The target is S-ribosylhomocysteine lyase from Bacillota, with this sequence: MNKIKSFQVDHRKLGVGIYVSRVDVDIVTYDLRFCKPNSGTVLDNVTMHTIEHMLATFVRNSDIKNEVLYFGPMGCQTGFYLLVRDVVPKEKVLETVKDILAKTIKHDGEVFGASEIECGNYKTLNLDCAKKACREYLEAIRDINDIITYDDVNQRGC

The starting design is a 76-residue minibinder: GLEERVRAELDALLGDDFESAAAPLLVVARQVPDDDLFDMLTAAFGVLEERYPDASFDQLLDAIVEALAELLRENQ

Modelled complex:
Amino acid sequence: MNKIKSFQVDHRKLGVGIYVSRVDVDIVTYDLRFCKPNSGTVLDNVTMHTIEHMLATFVRNSDIKNEVLYFGPMGCQTGFYLLVRDVVPKEKVLETVKDILAKTIKHDGEVFGASEIECGNYKTLNLDCAKKACREYLEAIRDINDIITYDDVNQRGC
Amino acid sequence: GLEERVRAELDALLGDDFESAAAPLLVVARQVPDDDLFDMLTAAFGVLEERYPDASFDQLLDAIVEALAELLRENQ
Repeated sequence: MNKIKSFQVDHRKLGVGIYVSRVDVDIVTYDLRFCKPNSGTVLDNVTMHTIEHMLATFVRNSDIKNEVLYFGPMGCQTGFYLLVRDVVPKEKVLETVKDILAKTIKHDGEVFGASEIECGNYKTLNLDCAKKACREYLEAIRDINDIITYDDVNQRGC
Repeated sequence: GLEERVRAELDALLGDDFESAAAPLLVVARQVPDDDLFDMLTAAFGVLEERYPDASFDQLLDAIVEALAELLRENQ
């Protein structure tokens, strides 16, 4: 069994943003960091779950759908991982992330894939919280044009 | 459907030890068309969470990445 790289970054140096976490063979793991780690702010479970449903649905229906391997939450509840084949340029991944955030922010109606679990007033509140979080995140990354790596983050301030 | 099949296959293959989870994942991944891979991995993550409640989300993701890396090497 080949050992795979751990998620090795000094979380004190991470801010809200988008990063390359690691590369394994031809799989690139992108860190979509919604909340600064250890800031006392995390995504609550309902908000994180709603964002996951919305973004996973939009990315699997995006221009890069055939190259997206996985999308899921971080255990620390400060963001999400997006796994993409390395044939997709970082610039295209960044463009796609901004697009699916914009689509989530503009979405009216039901949360994707959760209709049987979420009904009524709870569902409306969940989408509103998810849209707010996505809006704040999109604002934070709107002017980012280059995705830096965890290695780049770790070298800062050393 | 796919979720039920993934659960049944993984339940049959997964052991008590989380560190061996990548091999069962790879077995299942080989059996699905490329178009179903995303949905297969989503279902698999849920099965792993239930089966290994002490494993962190990052550990579960590591197993998925290990299986995917091997699958992609085989298909290159």

The site centres on target strands bearing Ile27, Leu69, Tyr70, Tyr81 and Leu83. Around them lie a helix carrying Arg60 and loops containing Phe7, Asp26 and Pro73 to Gly75. The binder meets this surface with its third and fourth helices. All structures and binding changes here come from computed predictions, not measurements. Each trial edits the incumbent, meaning the best design so far, and is compared with it.

Would the L37G variant bind the target more weakly than the incumbent, or more strongly? More weakly, by prediction. Leu37, in the binder's third helix, only grazes the target's Leu69, yet with glycine there the complex cannot be modelled with confidence. So light a contact hardly explains the drop; glycine's tendency to loosen a helix may matter more. The starting design stays.

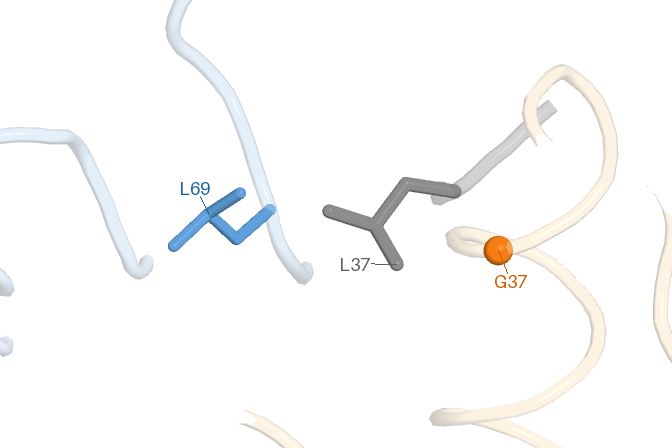
L37G beside the target's Leu69, with the old side chain in gray, the new one in orange and target residues in blue. Each close-up shows one of several predicted models, with close polar atoms joined by dashes; the discussion ignores those that don't recur across predictions.

Does the E66H variant retain, exceed or fall short of the incumbent's binding? It is predicted to retain it. Neither glutamate nor histidine at this position in the binder's fourth helix keeps a steady contact with the target, which probably explains why removing the negative charge matters so little. The edit is not carried forward.

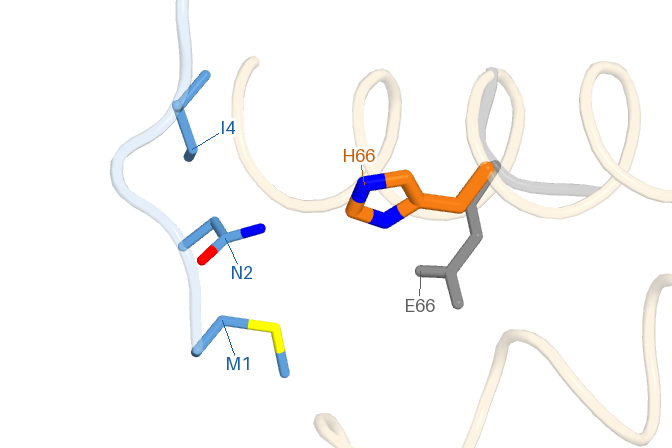
E66H, shown with the target's Met1, Asn2 and Ile4.

Does F45A improve binding, or is it a liability? It is a large liability in the prediction. The binder's Phe45, in the third helix, rests against the target's Tyr70. Alanine cuts the ring back to a methyl group, and no reliable binding arrangement emerges. In this incumbent, with these neighbours, the aromatic contact seems to help seat the helix. The edit is dropped.

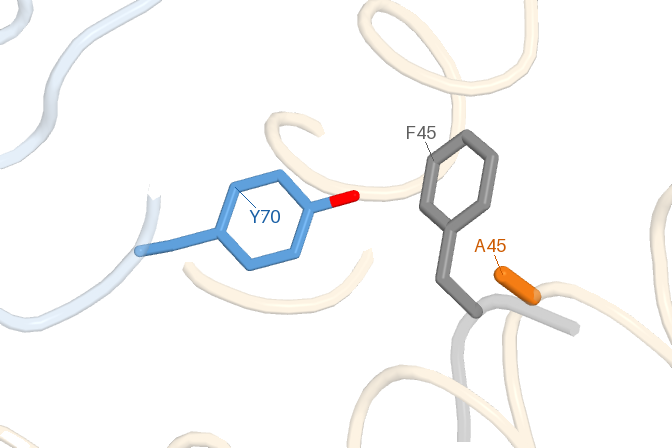
F45A near the target's Tyr70, with the variant laid onto the earlier design's pose.

Does F57P confer improved recognition of the target? Yes, predicted recognition improves greatly. In the binder's fourth helix, Phe57 lies against the target's Pro73, Met74 and Gly75. Proline gives up Met74 but keeps the rest, and the binder's Phe38 now also reaches the target's Val59. A compact, rigid residue may fit this loop better and let the binder settle; proline is also well suited to the beginning of a helix, where this position appears to sit. The F57P variant becomes the incumbent.

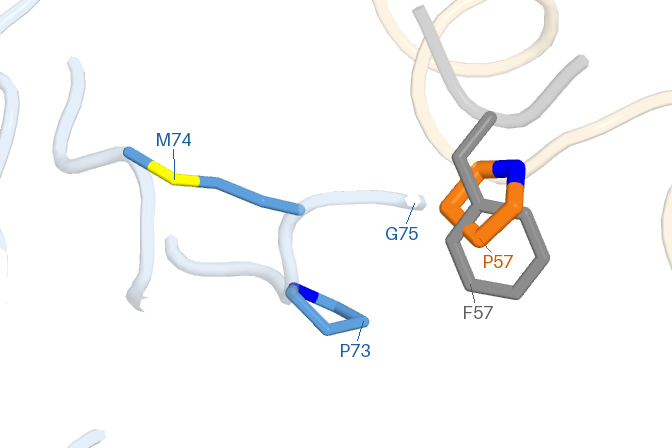
F57P beside the target's Pro73, Met74 and Gly75.

How do L37V, L41F, L61A and L72D together affect how well the binder recognises the target? Predicted recognition suffers badly. In the incumbent, Leu37 and Leu41 brush the target's Leu69, with Leu41 also near its Tyr70. The binder's Leu61 sits among the target's Phe7, Tyr70, Tyr81 and Leu83, while Leu72 leans on the target's Ile27 and Arg85. The variant has no dependable placement. Lost hydrophobic packing is a plausible cause, but no single edit can be blamed, and none is kept.

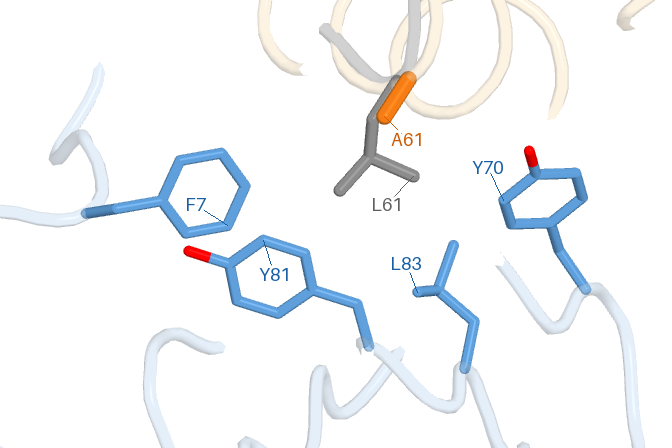
L61A among the target's Phe7, Tyr70, Tyr81 and Leu83, with the variant laid onto the earlier design's pose.

Would the L61Y variant bind more weakly than the incumbent, or more strongly? Far more weakly, the model predicts. Tyrosine keeps leucine's contacts with the target's Tyr70, Tyr81 and Leu83 and adds packing and a hydrogen bond to Thr29. However, it loses Phe7, and the binder's Leu68 comes away from the target's Leu69. The larger ring may shift the fourth helix at a cost the hydrogen bond cannot repay. The incumbent stands.

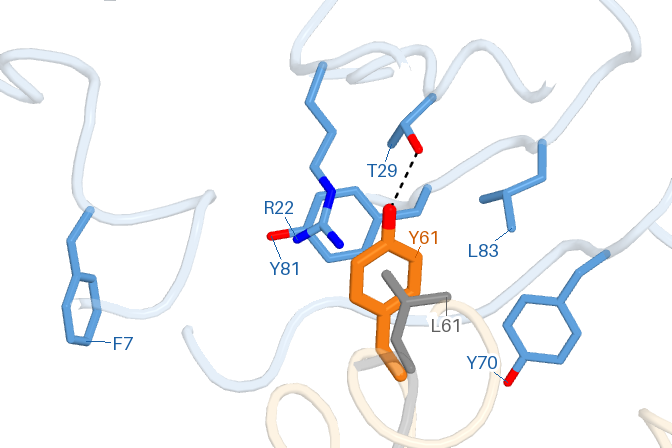
L61Y with the target's Phe7, Arg22, Thr29, Tyr70, Tyr81 and Leu83.

Does the F38E variant match, exceed or fall short of the incumbent's binding? It is predicted to fall far short. From the binder's third helix, Phe38 spans the target's helical Ala56, Val59 and Arg60 and the stretch from Val68 to Phe71. Glutamate keeps only Arg60, with which it forms a salt bridge. An ion pair is apparently a poor exchange for filling this largely hydrophobic pocket, and Phe38 stays.

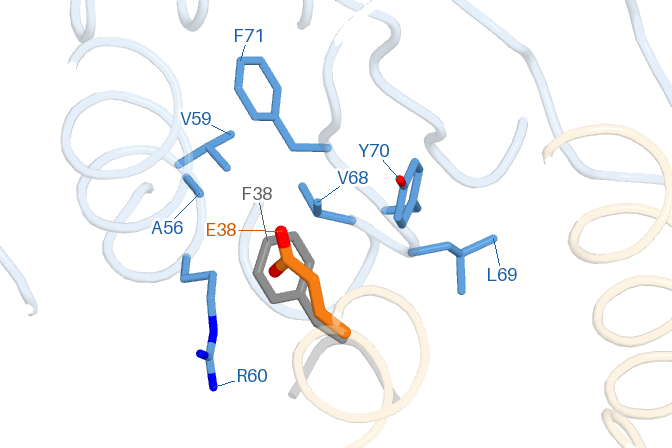
F38E with the target's Ala56, Val59, Arg60 and Val68 to Phe71.

Does D58M help binding, or is it a liability? It is a severe liability, as modelled. Asp58, in the binder's fourth helix, hydrogen bonds to the backbone of the target's Gly75. Methionine has no carboxylate to do the same, and the variant's position on the target becomes uncertain. The bond probably helps fasten the helix to this loop. Asp58 is retained.

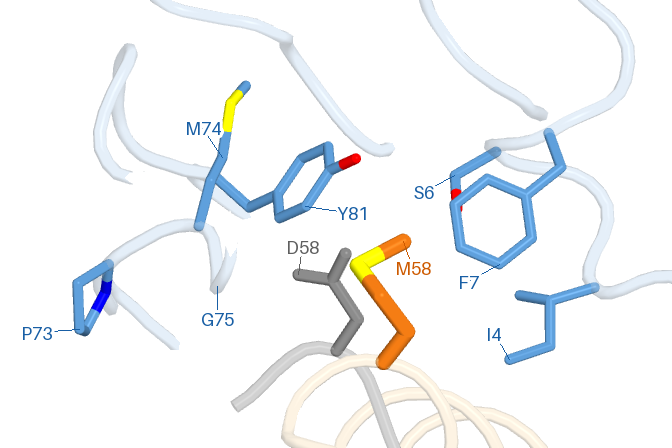
D58M with the target's Ile4, Ser6, Phe7, Pro73 to Gly75 and Tyr81.

Does L61V give better recognition of the target? No, predicted recognition worsens sharply. Where leucine reaches the target's Phe7, Tyr70, Tyr81 and Leu83, valine touches only Tyr81. The binder's Asp58 also trades its hydrogen bond to the target's Gly75 backbone for one to Tyr81. In this setting, thinner packing combined with the loss of that loop attachment may account for the fall. The edit is discarded.

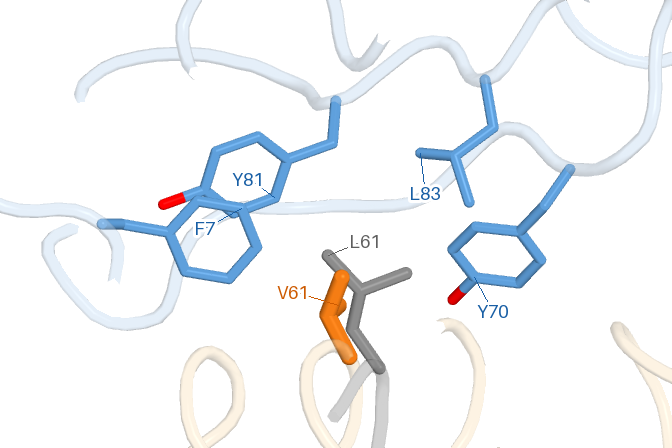
L61V among the target's Phe7, Tyr70, Tyr81 and Leu83.

What is the effect of A69V on how well the binder recognises the target? Recognition is predicted to suffer. Ala69, in the binder's fourth helix, skims the target's Val25 and Ile27. Valine adds only a faint touch on Asp24, while the binder's Arg73 loses its contact with Val25. A branched side chain, less comfortable in a helix, may disturb its neighbours without gaining useful packing. Ala69 remains.

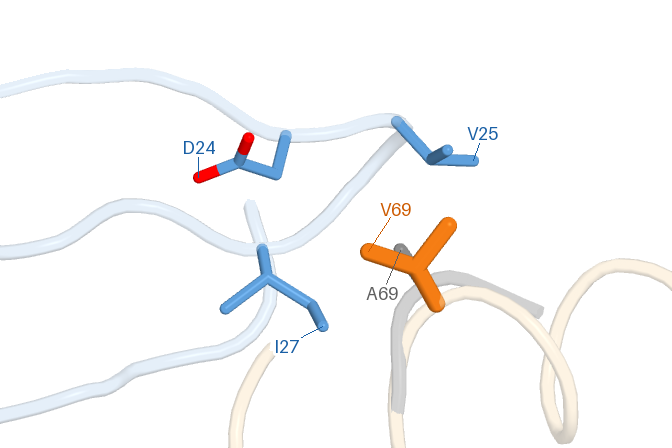
A69V beside the target's Asp24, Val25 and Ile27.

Would the F38L variant hold the target more weakly than the incumbent, or more strongly? Much more weakly, according to the prediction. With leucine replacing the ring that lies between the target's helix and its Val68 to Phe71 stretch, no convincing complex emerges. Taken with F38E, this suggests that hydrophobicity alone is insufficient and that the pocket favors phenylalanine's size and flat shape. The incumbent is unchanged.

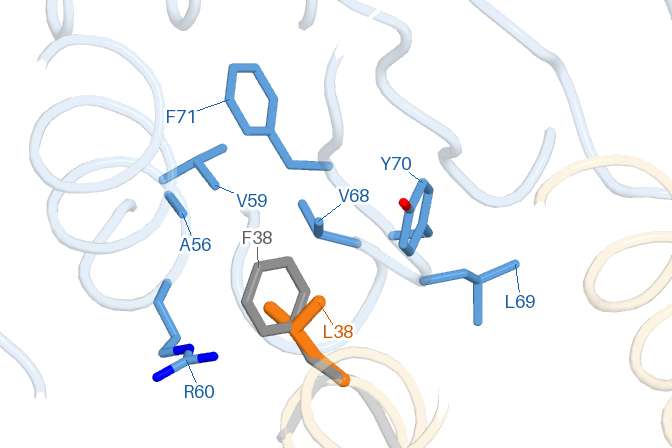
F38L with the target's Ala56, Val59, Arg60 and Val68 to Phe71.

Does the I64F variant retain, surpass or fall short of the incumbent's binding? Its computed binding falls far short. Ile64, in the binder's fourth helix, presses on the target's Tyr70, whereas phenylalanine finds no lasting contact. The binder's Leu41 and Ala69 gain packing on the target's Leu69 and Val25 respectively, but Phe38 loses the target's Ala56. These scattered changes suggest that the bulky ring alters how the binder sits. Ile64 is kept.

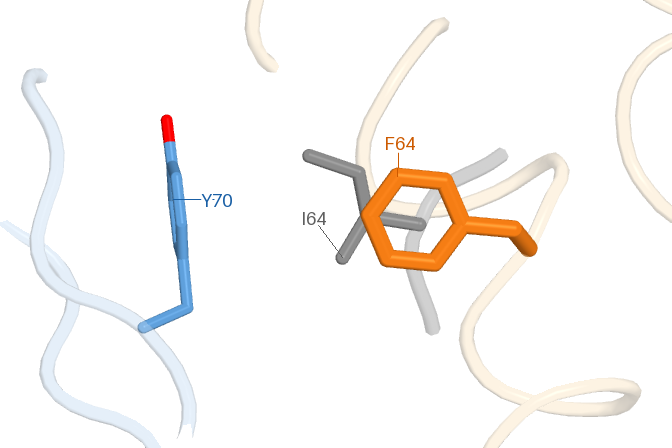
I64F near the target's Tyr70.

Does D39E improve binding, or is it a liability? It is a predicted liability. Asp39, in the binder's third helix, forms a salt bridge with the target's Arg60; glutamate has the same charge but holds no consistent contact. The binder's Asp35 gains a backbone hydrogen bond with Arg60, while Phe38 slips off the target's Val59. The salt bridge seems to depend on side-chain length as well as charge, and Asp39 stays.

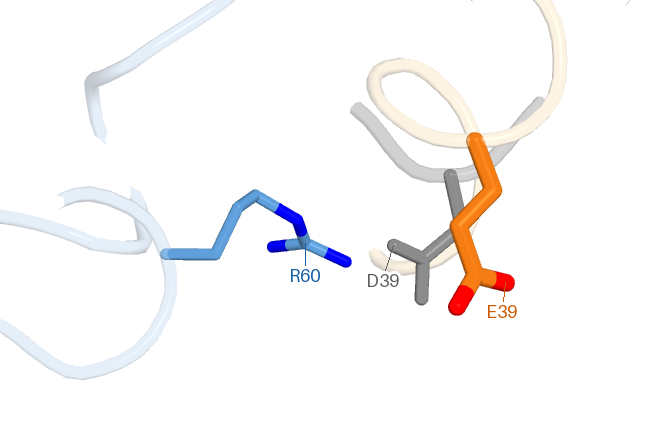
D39E beside the target's Arg60.

Does L72S confer improved recognition of the target? Yes, modelled recognition improves by a large margin. Leu72, late in the binder's fourth helix, lies against the target's Ile27 and Arg85. Serine instead touches Val25 and hydrogen bonds to Asp26 and Arg85. The binder's Leu37 and Val65 also gain packing on the target's Leu69 and Leu83 respectively. A small hydroxyl side chain probably suits this charged edge and allows a closer fit. The new incumbent carries F57P and L72S.

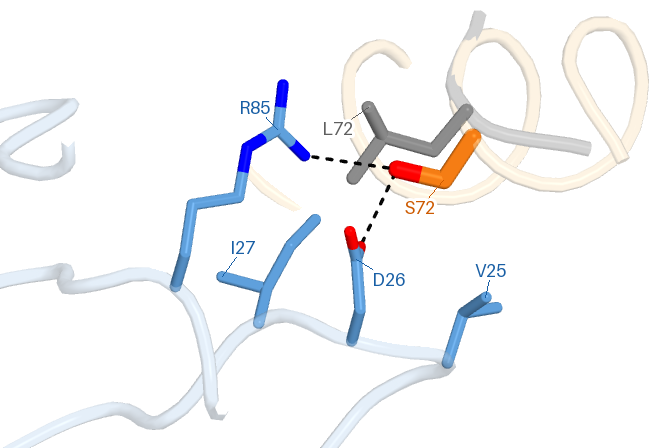
L72S with the target's Val25, Asp26, Ile27 and Arg85.

What do V27R, P57E, V65I and S72Q together do to recognition of the target? It suffers in the prediction. Binder position 27, in the second helix, has no stable target contact either way. Glu57 hydrogen bonds to the target's Gly75 backbone but gives up Pro73, and the binder's Asp58 loses its own bond to Gly75. Ile65 adds the target's Phe7, as do the binder's Asp58 and Leu61, and Gln72 preserves serine's hydrogen bonds. Meanwhile, the binder's Leu37 and Ile64 lose the target's Leu69 and Tyr70 respectively. The losses may outweigh the gains, but the edits cannot be separated, and all are dropped.

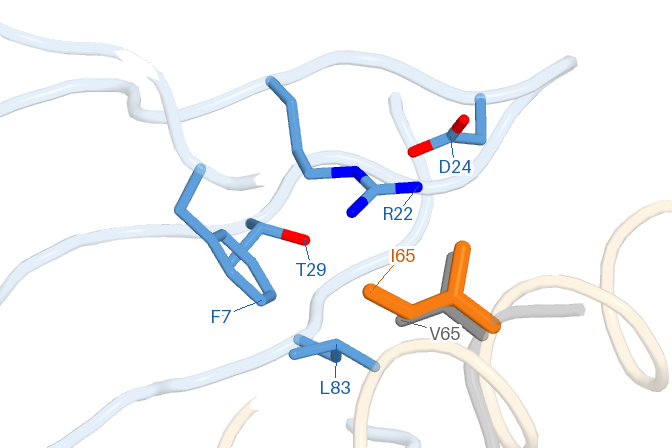
V65I with the target's Phe7, Arg22, Asp24, Thr29 and Leu83.

Would a variant with D35E, F45A, L60I and L61T bind more weakly than the incumbent, or more strongly? More strongly, by prediction. In the binder's third helix, Glu35 loses aspartate's faint touch on the target's Asn66, and Ala45 keeps the target's Tyr70 but not Pro73. In the fourth, Ile60 newly brushes Tyr70, while Thr61 keeps the target's Tyr81 and gives up Tyr70 and Leu83. These contacts do not explain the gain. F45A alone and the similarly sized L61V both fare badly in earlier incumbents, so the effect of shrinking these positions seems to depend on their surroundings. All four edits enter the incumbent, with none credited individually.

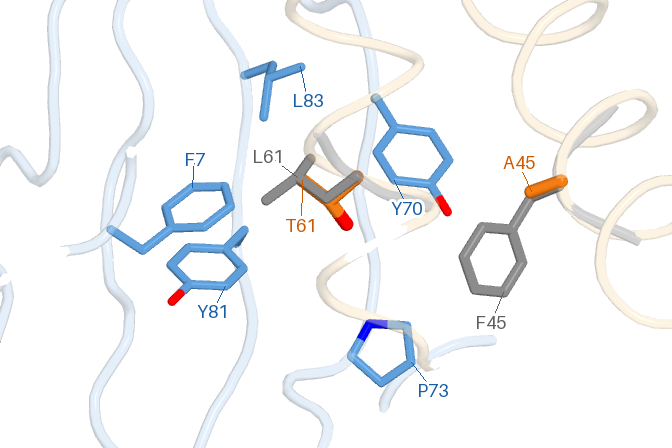
L61T and F45A with the target's Phe7, Tyr70, Pro73, Tyr81 and Leu83.

Does the V65K variant retain, exceed or fall short of the incumbent's binding? It is expected to retain it, roughly. Val65, in the binder's fourth helix, rests on the target's Asp24 and Leu83. Lysine lies against Thr29 instead and brings its positive charge near Arg22. The binder's Asp62 loses its salt bridge to that arginine, and Thr61 leaves the target's Tyr81. These changes look unfavorable, so the contacts leave the even outcome unexplained. The edit is not adopted.

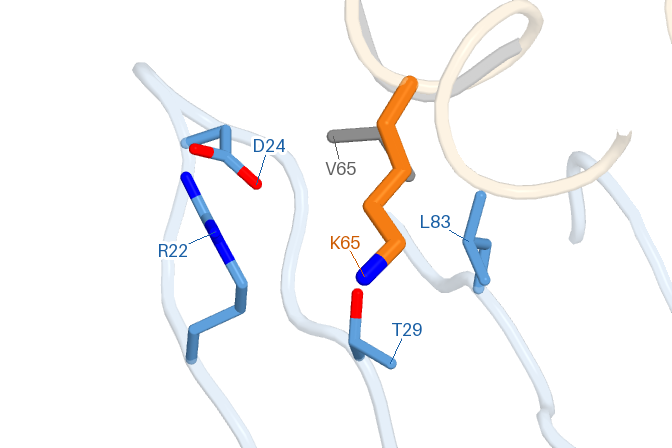
V65K with the target's Arg22, Asp24, Thr29 and Leu83.

The best design overall carries D35E, F45A, F57P, L60I, L61T and L72S. Its interface is modelled with confidence, and it is predicted to bind far better than the starting design.

Its sequence is: GLEERVRAELDALLGDDFESAAAPLLVVARQVPDEDLFDMLTAAAGVLEERYPDASPDQITDAIVEALAELSRENQ

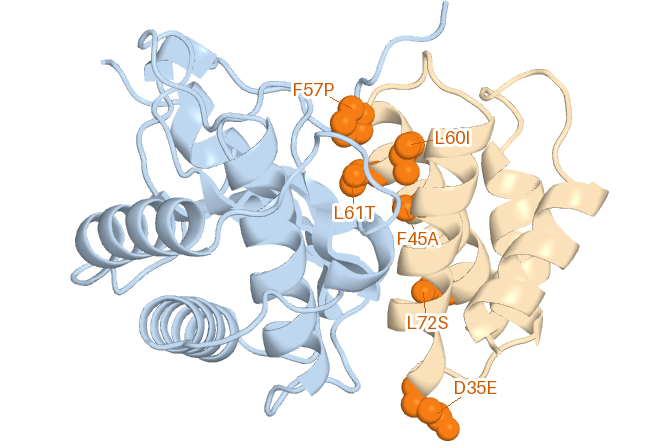
The whole final complex, with the target in pale blue, the binder in pale orange and side chains that differ from the start as orange spheres.

Against this target, the predictions favor a hydrophobic centre bordered by precisely placed polar groups. On the binder's third helix, they favor phenylalanine at 38 to fill the pocket between the target's helix and strand, aspartate at 39 to pair with its Arg60, and leucine over glycine at 37. On the fourth helix, they favor compact proline at 57 and hydrogen-bonding aspartate at 58 against the target's Gly75 loop, isoleucine at 64 on its Tyr70, and small, polar serine at 72 for its Asp26 and Arg85.

Binder positions 45 and 61 are best judged with their neighbours: alanine and threonine serve there within a combined change, although every lone edit at either position lowers predicted binding sharply. Positions 65 and 66 tolerate the single edits tried. The predictions argue against aromatic bulk at 57, 61 or 64, against valine at 69, and against losing the ring at 38 or lengthening the acid at 39. They also caution that a new hydrogen bond or salt bridge may be a poor trade when it costs the packing around it.